# A Two-Helix Minibinder Against SarZ

The target was the HTH-type transcriptional regulator SarZ from Treponema bryantii: MIFKSSNLTNFGIIYREYVQFINELLKESQLTFADSIFLCNIAVNSGCSQEDISLNLHIDRAAVARSIRKMEECGFVLVSRDKNDSRKKILELSDNGKKLYGMVNSANEERLSALLKGCSQKNAEIFFSVLETCAKNSVDAVL

The starting design was a 74-residue minibinder: SDEEIERVNLEMFLRFVRDGGAFAREMRKAEETSDPEEKERHRRKAKMILLKHLWSMRELSKELRRLEREARAS

In silico complex, binder last:
Amino acid sequence: MIFKSSNLTNFGIIYREYVQFINELLKESQLTFADSIFLCNIAVNSGCSQEDISLNLHIDRAAVARSIRKMEECGFVLVSRDKNDSRKKILELSDNGKKLYGMVNSANEERLSALLKGCSQKNAEIFFSVLETCAKNSVDAVL
Amino acid sequence: SDEEIERVNLEMFLRFVRDGGAFAREMRKAEETSDPEEKERHRRKAKMILLKHLWSMRELSKELRRLEREARAS
């Protein structure tokens, strides 16, 4: 067997440690991992609405609204009104929000390098190539 | 139960493989194109794949922690 049940737990470990890493990174900003997901969505889609975030990520509107309100109060997100629908809120990162997004991006790059420490370039390339093949097969097959 | 824990771990693995591969494919497409607008389109798509993945894994990870605690207590 290529995979044992103990090997499958590794994916849960990697994810949980990443969530903890991001929570600690953002602790002094009073944000959490969940907030970082919305922050990054706004960074990628400047001028999006709260509804767009909910639709793009398939997330409850109330959860999005709470996080956006918090980030606005903390000075990371700017909220304005849509010219054509004054009830529609338009979202952008503030200068401080852009700095925070940059910090998260830099930390993610450093973490990936740390996770791959001890892996040869060849093995890392093989790993990602296999992932790409598996993703293609998932689209082509019912699983 | 141990069976429930294994099922959640398998689901997390399958999502990691599917989404990680889809992310890698879009990043490779970005590297293969010279058009700056097309390159950015692929990179944006890859970022959205990652964000959807990270969010979807959050609920599975919370469920896994709950099941693990219940198994230890019983």
């Amino acid at each position: 067997m290529i995979f044992k049940s103990s090997n499958l737990t590794n994916f849960g470990i990697i994810y949980r440690e990443y969530v903890q890493f991001i929570n600690e990174l953002l602790k002094e900003s009073q944000l959490t991992f969940a907030d970082s997901i919305f922050l990054c969505n706004i960074a990628v889609n400047s001028g999006c609405s709260q509804e767009d975030i909910s639709l793009n990520l398939h997330i409850d509107r109330a959860a999005v609204a709470r996080s956006i309100r918090k980030m606005e109060e903390c000075g990371f997100v700017l909220v304005s009104r849509d010219k054509n629908d004054s009830r529609k809120k338009i979202l952008e990162l503030s200068d401080n929000g852009k700095k925070l997004y940059g910090m998260v991006n830099s930390a993610n790059e450093e973490r990936l390098s740390a996770l791959l420490k001890g892996c040869s370039q060849k093995n890392a390339e093989i790993f990602f190539s296999v992932l790409e093949t598996c993703a293609k097969n998932s689209v082509d097959a019912v699983l | 139960s141990d069976e429930e824990i294994e099922r959640v771990n398998l689901e997390m693995f399958l999502r990691f493989v599917r989404d990680g591969g889809a992310f890698a494919r879009e990043m490779r497409k970005a590297e293969e194109t010279s058009d700056p607008e097309e390159k950015e389109r692929h990179r944006r798509k890859a970022k959205m794949i990652l964000l959807k993945h990270l969010w979807s894994m959050r609920e599975l990870s919370k469920e896994l922690r709950r099941l693990e605690r219940e198994a230890r207590a019983s």

The site was largely helical. Binder helix 1 lay against target Phe3, Leu8, Phe11, Leu131 and Cys134, while helix 2 covered target Tyr15 and a mostly nonpolar stretch from Phe33 to Val44. Target Arg16 and Glu132 offered partners for salt bridges. All structures and binding changes described here were computed, not observed. Each mutant was made from the best design so far by two simultaneous replacements, so their separate effects could only be inferred.

## 1. Asn9Gln and Phe13Tyr

In binder helix 1, Asn9 touched target Leu8 and Thr9, and Phe13 sat against target Phe3, Leu8 and Phe11. Incorporating Asn9Gln and Phe13Tyr was predicted to reduce affinity greatly. No reliable binding geometry emerged, and the starting design was retained. Tyrosine may have placed a hydroxyl among nonpolar side chains unable to satisfy it.

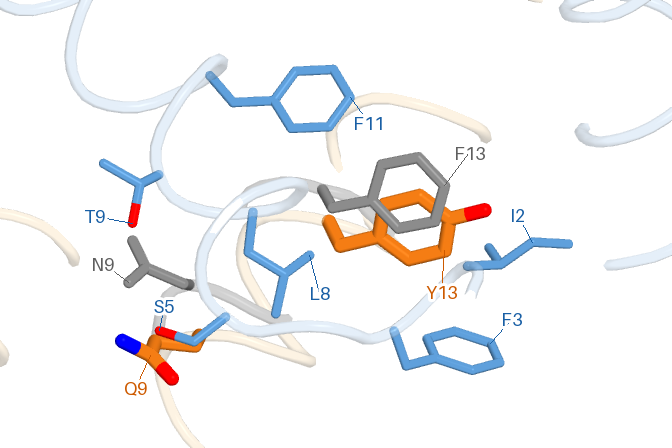
Phe13Tyr and Asn9Gln, with old side chains in gray, new ones in orange, and target residues including Phe3, Leu8, Thr9 and Phe11 in blue. The close-ups each come from a single predicted structure, whose polar contacts are dashed; the text follows the consensus of the predictions, so the two can differ.

## 2. Gly21Arg and Arg28Val

Farther along helix 1, binder Gly21 grazed target Ala135, and Arg28 formed a salt bridge with target Glu132. Given Gly21Arg and Arg28Val, the binder was expected to bind far worse. It could not be placed with confidence, and neither replacement was kept. Valine could not preserve the ion pair, and arginine may have been too large for the space beside glycine.

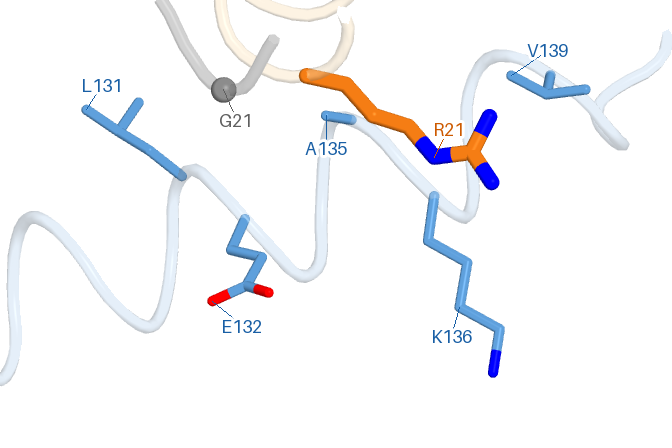
Gly21Arg near target Leu131, Glu132 and Ala135.

## 3. Leu64Phe and Arg65Lys

In binder helix 2, Arg65 rested against target Arg16, which Leu64 only brushed. Weaker binding was computed for Leu64Phe with Arg65Lys, so the starting design stood.

Phe64 leaned on target Arg16, but Lys65 found no lasting partner, and binder Glu68 lost its salt bridge to that arginine. Elsewhere, binder Val17 gained a backbone hydrogen bond to target Ser138, while Asn9 left target Thr9. The new ring contact may have been poor compensation for the ion pair.

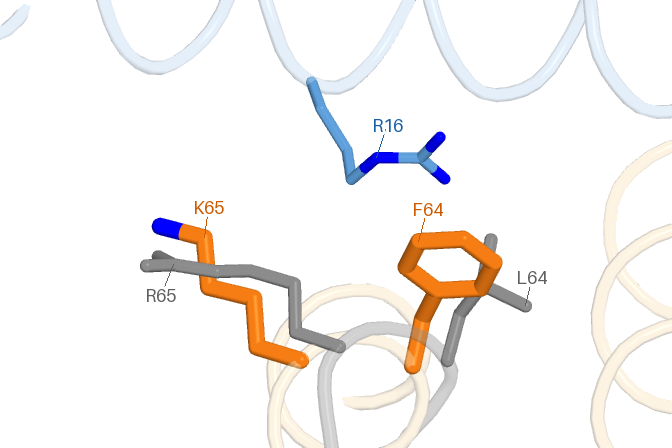
Leu64Phe and Arg65Lys beside target Arg16.

## 4. Glu6Ala and Trp55Ser

Binder Glu6, in helix 1, scarcely reached target Ser5, whereas Trp55, in helix 2, nestled among target Ala34, Ile37, Phe38 and Ile59. Incorporating Glu6Ala and Trp55Ser was predicted to reduce affinity sharply. The mutant gave no dependable complex and was set aside. Loss of the indole was the likelier cause, since small, polar serine could not cover so broad a hydrophobic patch.

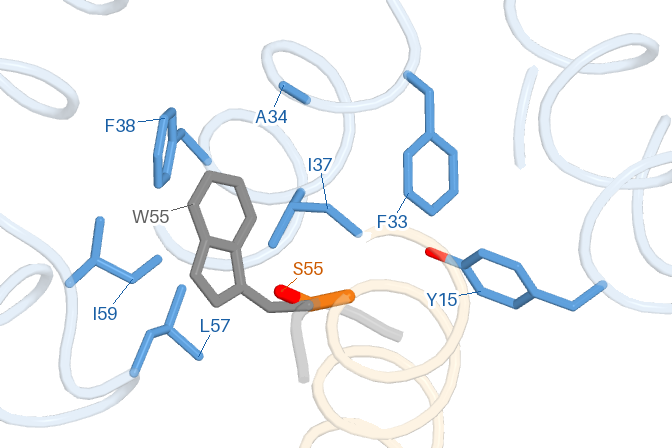
Trp55Ser laid onto the earlier design's pose, with target Ala34, Ile37, Phe38 and Ile59.

## 5. Asn9Tyr and Phe16Ile

In helix 1, binder Asn9 met target Leu8 and Thr9, and Phe16 spanned target Phe11 and Leu131. With Asn9Tyr and Phe16Ile, the binder was expected to bind worse, and the starting design remained in place.

Tyr9 kept the old contacts and added a hydrogen bond to target Arg16. Ile16, however, reached only target Phe11, and binder Val17 parted from target Cys134. The shorter, branched isoleucine probably bridged the two target helices less well than the ring had.

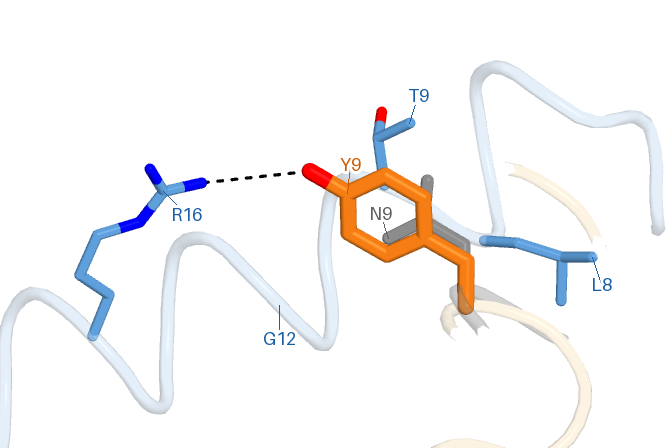
Asn9Tyr with target Leu8, Thr9, Gly12 and Arg16.

## 6. Val17Leu and Met57Gln

Binder Val17, in helix 1, touched target Cys134, and Met57, in helix 2, lay against target Tyr15. Tighter binding was computed for Val17Leu with Met57Gln, and this mutant became the best design so far.

Both new residues kept the same partners, while binder Asn9 lost touch with target Thr9, so the contacts did not explain the gain. Leucine favors helices more than valine does, which may have helped.

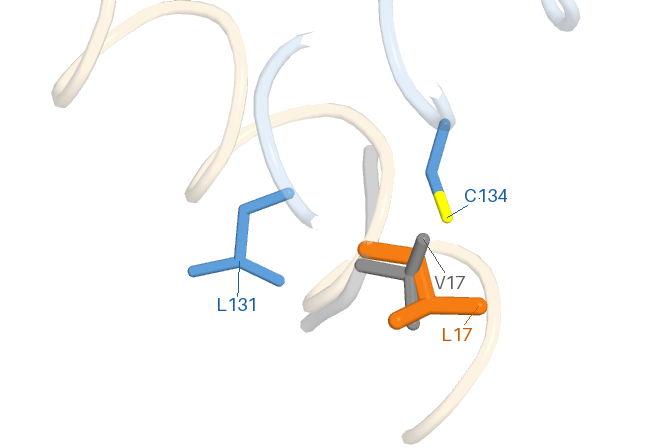
Val17Leu beside target Leu131 and Cys134.

## 7. Ser61Asp and Arg65Met

In helix 2 of the updated binder, Ser61 touched target Tyr15, and Arg65 had no persistent partner. Incorporating Ser61Asp and Arg65Met was predicted to boost affinity, and both were carried forward.

Asp61 retained target Tyr15 and formed a salt bridge with target Arg16, against which Met65 also settled. Adding a negative charge and removing a positive one probably made this end of the helix a better match for the target's arginine.

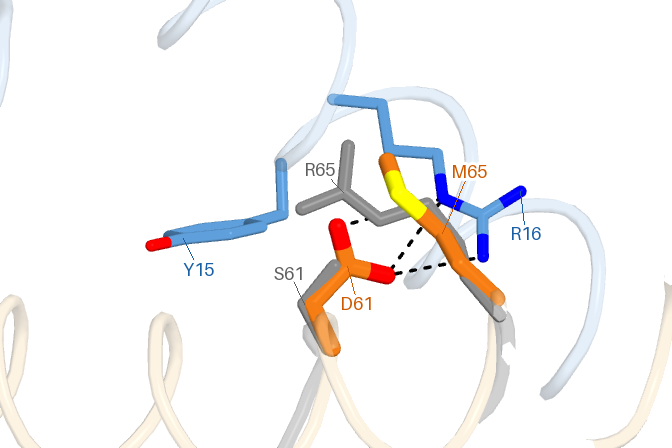
Ser61Asp and Arg65Met with target Tyr15 and Arg16.

## 8. Phe16Leu and Leu17Gln

Binder Phe16 now contacted target Phe11, Phe127 and Leu131, and its helix 1 neighbor Leu17 met target Cys134. Given Phe16Leu and Leu17Gln, the binder was expected to bind much worse. Its position on the target was uncertain, and the pair was dropped. Shrinking one side chain and making the next polar likely eroded a continuous hydrophobic surface.

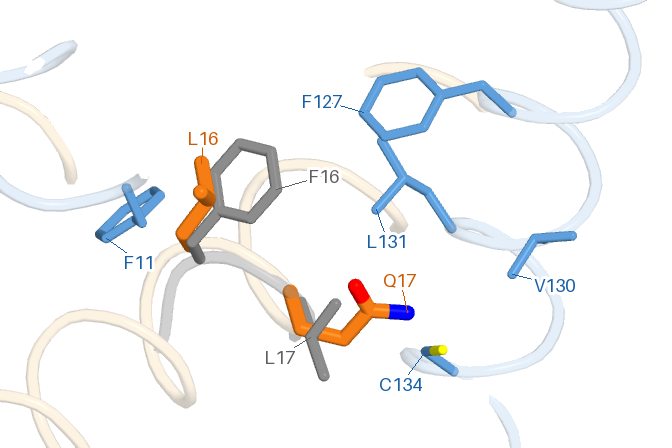
Phe16Leu and Leu17Gln superimposed on the earlier design's pose, with target Phe11, Phe127, Leu131 and Cys134.

## 9. Met12Trp and Met48Gln

Binder Met12, in helix 1, lay against target Phe11 and Tyr15, and Met48, in helix 2, against target Asn41. Far weaker binding was computed for Met12Trp with Met48Gln, so both methionines stayed.

Trp12 kept the same partners, and Gln48 hydrogen-bonded to target Asn41. Binder Lys52 and Trp55 gained target Leu57 and Ala63, respectively, while binder Arg58 lost target Ala34. These shifts did not account for so large a decline. Crowding by the indole or the cost of desolvating glutamine might have contributed.

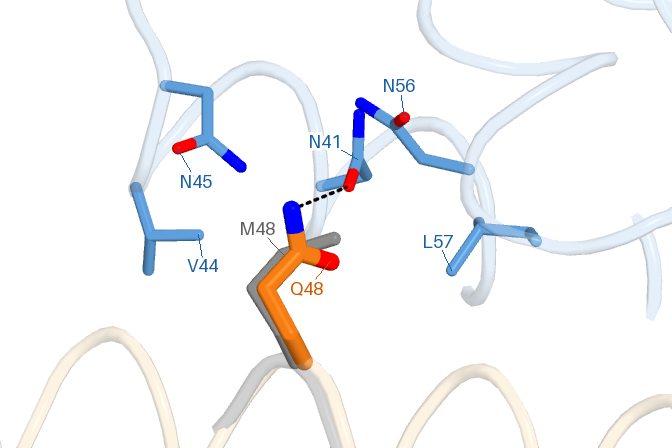
Met48Gln among target Asn41, Val44, Asn45, Asn56 and Leu57.

## 10. Asn9Val and Arg18His

In helix 1, binder Asn9 by now only skimmed target Leu8, and Arg18 rested on target Ser138. Incorporating Asn9Val and Arg18His was predicted to reduce affinity greatly, and neither was adopted.

Val9 made fuller contact with target Leu8, and binder Lys52 met target Leu57, but His18 hardly reached target Ser138. Histidine's shorter reach and valine's low helix propensity were possible causes, though the contacts left the size of the loss unexplained.

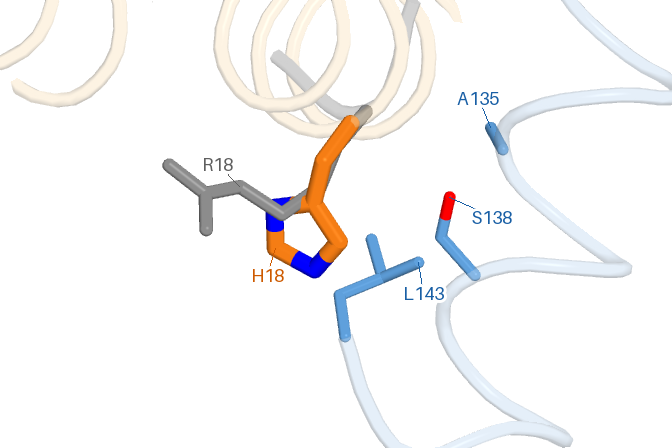
Arg18His near target Ala135, Ser138 and Leu143.

## 11. Ala24Glu and Leu64Tyr

Binder Ala24, in helix 1, made glancing contact with target Phe128 and Glu132, as did Leu64, in helix 2, with target Arg16. With Ala24Glu and Leu64Tyr, the binder was expected to bind far worse. No convincing arrangement was found, and the mutant was discarded. Glu24 may have been repelled by target Glu132, although an aromatic ring at binder position 64 had also accompanied the decline in mutant 3.

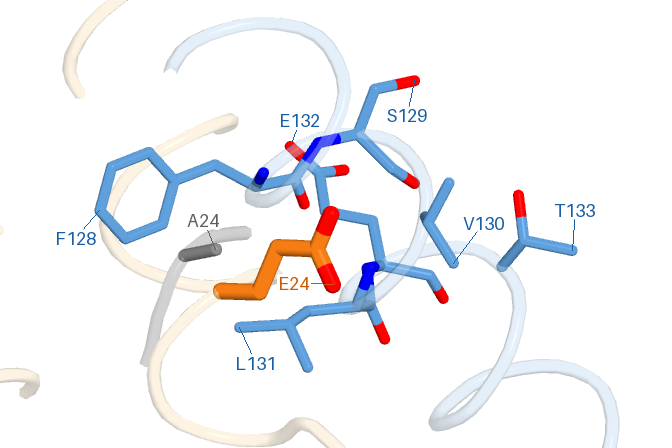
Ala24Glu overlaid on the earlier design's pose, near target Phe128, Leu131 and Glu132.

## 12. Phe16Lys and Ala22Ser

In helix 1, binder Phe16 sat among target Phe11, Phe127 and Leu131, while Ala22 just reached target Ala135. Much weaker binding was computed for Phe16Lys with Ala22Ser. The complex was poorly defined, and the best design so far was unchanged. Burying a charged amine in a nonpolar cluster was probably the main penalty.

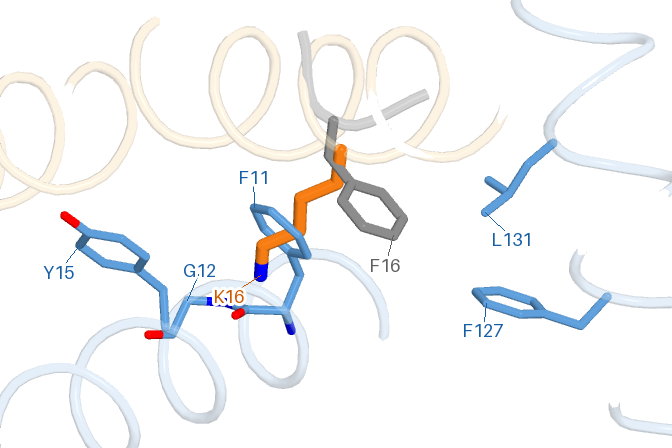
Phe16Lys laid onto the earlier design's pose, with target Phe11, Phe127 and Leu131.

## 13. Phe13Asn and Arg28Gln

Also in helix 1, binder Phe13 contacted target Phe3, Leu8 and Phe11, and Arg28 formed its ion pair with target Glu132. Incorporating Phe13Asn and Arg28Gln was predicted to reduce affinity, and neither was kept.

Asn13 stayed against target Leu8 and Phe11 and hydrogen-bonded to that leucine's backbone, but lost target Phe3. Gln28 merely grazed target Glu132. Although binder Leu17 gained target Phe11, binder Leu10 left target Leu8, and Phe16 left target Phe127 and Leu131. The new interactions apparently could not repay the lost packing and salt bridge.

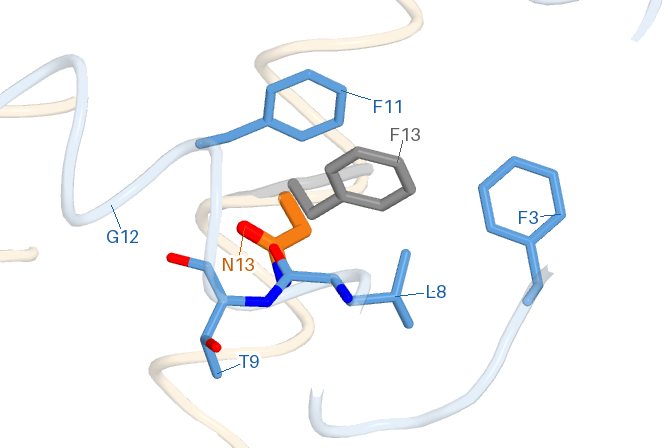
Phe13Asn with target Phe3, Leu8 and Phe11.

## 14. Arg25Lys and Leu54Phe

Binder Arg25, in helix 1, touched target Glu132. Leu54, in helix 2, fitted against target Tyr18 and Phe33, its backbone hydrogen-bonded to target Tyr15. Given Arg25Lys and Leu54Phe, the binder was expected to bind far worse. It had no reliable placement and was not pursued. Since lysine preserved the charge, crowding by the new ring seemed the likelier cause.

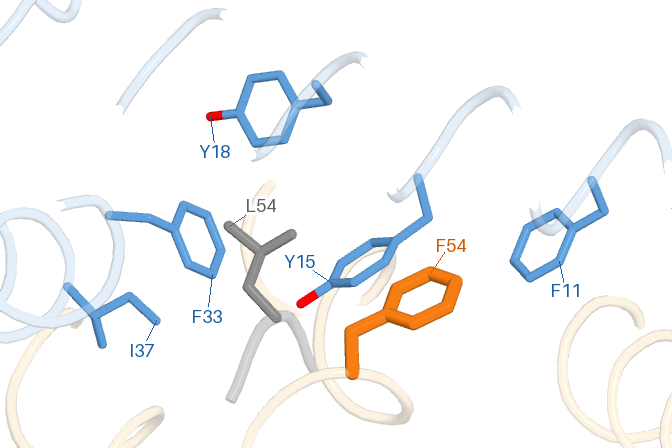
Leu54Phe superimposed on the earlier design's pose, among target Tyr15, Tyr18, Phe33 and Ile37.

## 15. Glu11Arg and Arg58His

Binder Glu11, in helix 1, had no consistent target contact. Arg58, in helix 2, lay on target Phe33 and Ala34, with a backbone hydrogen bond to target Tyr15. Tighter binding was computed for Glu11Arg with Arg58His, making this the best design so far.

His58 preserved those interactions, Arg11 remained without a partner, and binder Arg18 gained target Leu143. A compact, mostly neutral ring may have suited the nonpolar patch better than arginine, though an indirect effect of Arg11 was also possible.

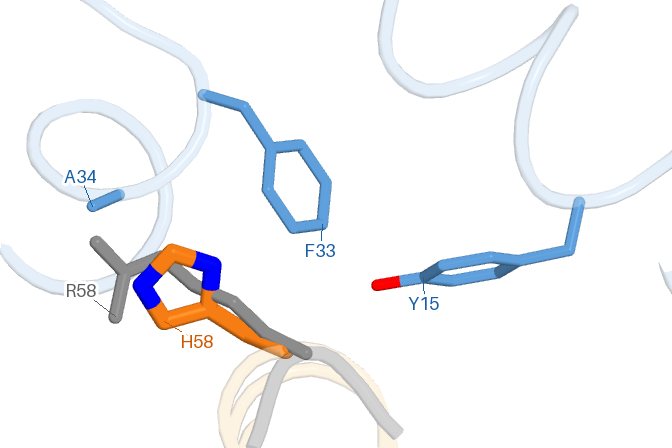
Arg58His beside target Tyr15, Phe33 and Ala34.

## 16. Phe16Met and Arg44Gln

Binder Phe16 still joined target Phe11, Phe127 and Leu131, while Arg44, in helix 2, touched target Val44 and hydrogen-bonded to target Asn45. Incorporating Phe16Met and Arg44Gln was predicted to reduce affinity, and the pair was not retained.

Met16 held only target Phe11, and Gln44 kept target Val44 without the hydrogen bond. Binder Lys52 and Met65 picked up target Leu57 and Arg16, respectively, while Arg18 lost target Leu143. Flexible methionine probably filled the cluster less well than phenylalanine, and the missing hydrogen bond may have added to the cost.

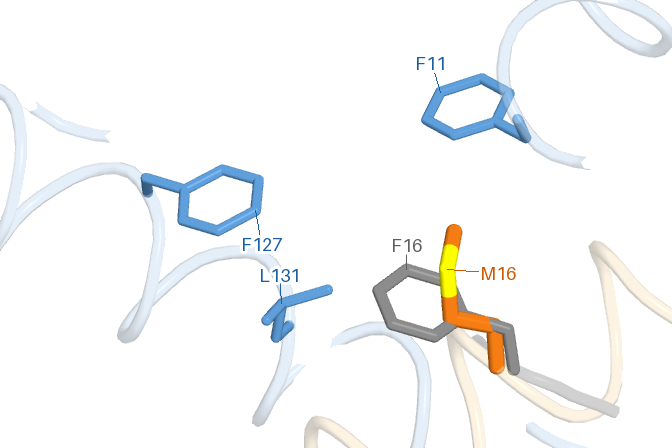
Phe16Met with target Phe11, Phe127 and Leu131.

## The resulting design

Mutant 15 was the best overall, with far better predicted binding than the start. It carried Glu11Arg, Val17Leu, Met57Gln, Arg58His, Ser61Asp and Arg65Met.

Its sequence was: SDEEIERVNLRMFLRFLRDGGAFAREMRKAEETSDPEEKERHRRKAKMILLKHLWSQHELDKELMRLEREARAS

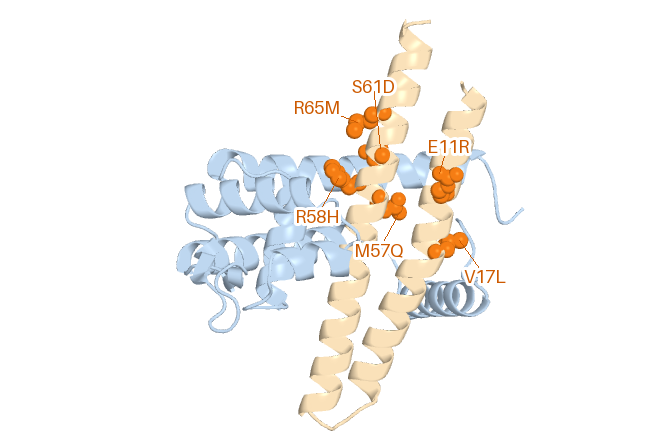
The whole final complex, with the target in pale blue, the binder in pale orange, and side chains that differ from the start as orange spheres.

## What SarZ wanted from a binder

On binder helix 1, the predictions favored phenylalanines at 13 and 16, which together covered target Phe3, Leu8, Phe11, Phe127 and Leu131, with leucine at 17 against target Cys134. On helix 2 they favored leucine at 54, a large aromatic at 55 and histidine at 58 over the patch around target Phe33 and Ile37, with glutamine accepted at 57. Complementary charges flanked this core: binder Arg28 faced target Glu132, and binder Asp61 and Glu68 faced target Arg16. A long arginine at 18 reached target Ser138 and Leu143.

With the caution that every replacement had a companion, the predictions disfavored polar groups at binder position 13, nonaromatic residues at 16, a small residue at 55 and loss of the charge at 28. They also weighed against added bulk at 12, 21, 54 or 64, and against an acid at 24. New hydrogen bonds did not improve predicted binding when hydrophobic packing or a salt bridge was lost in exchange.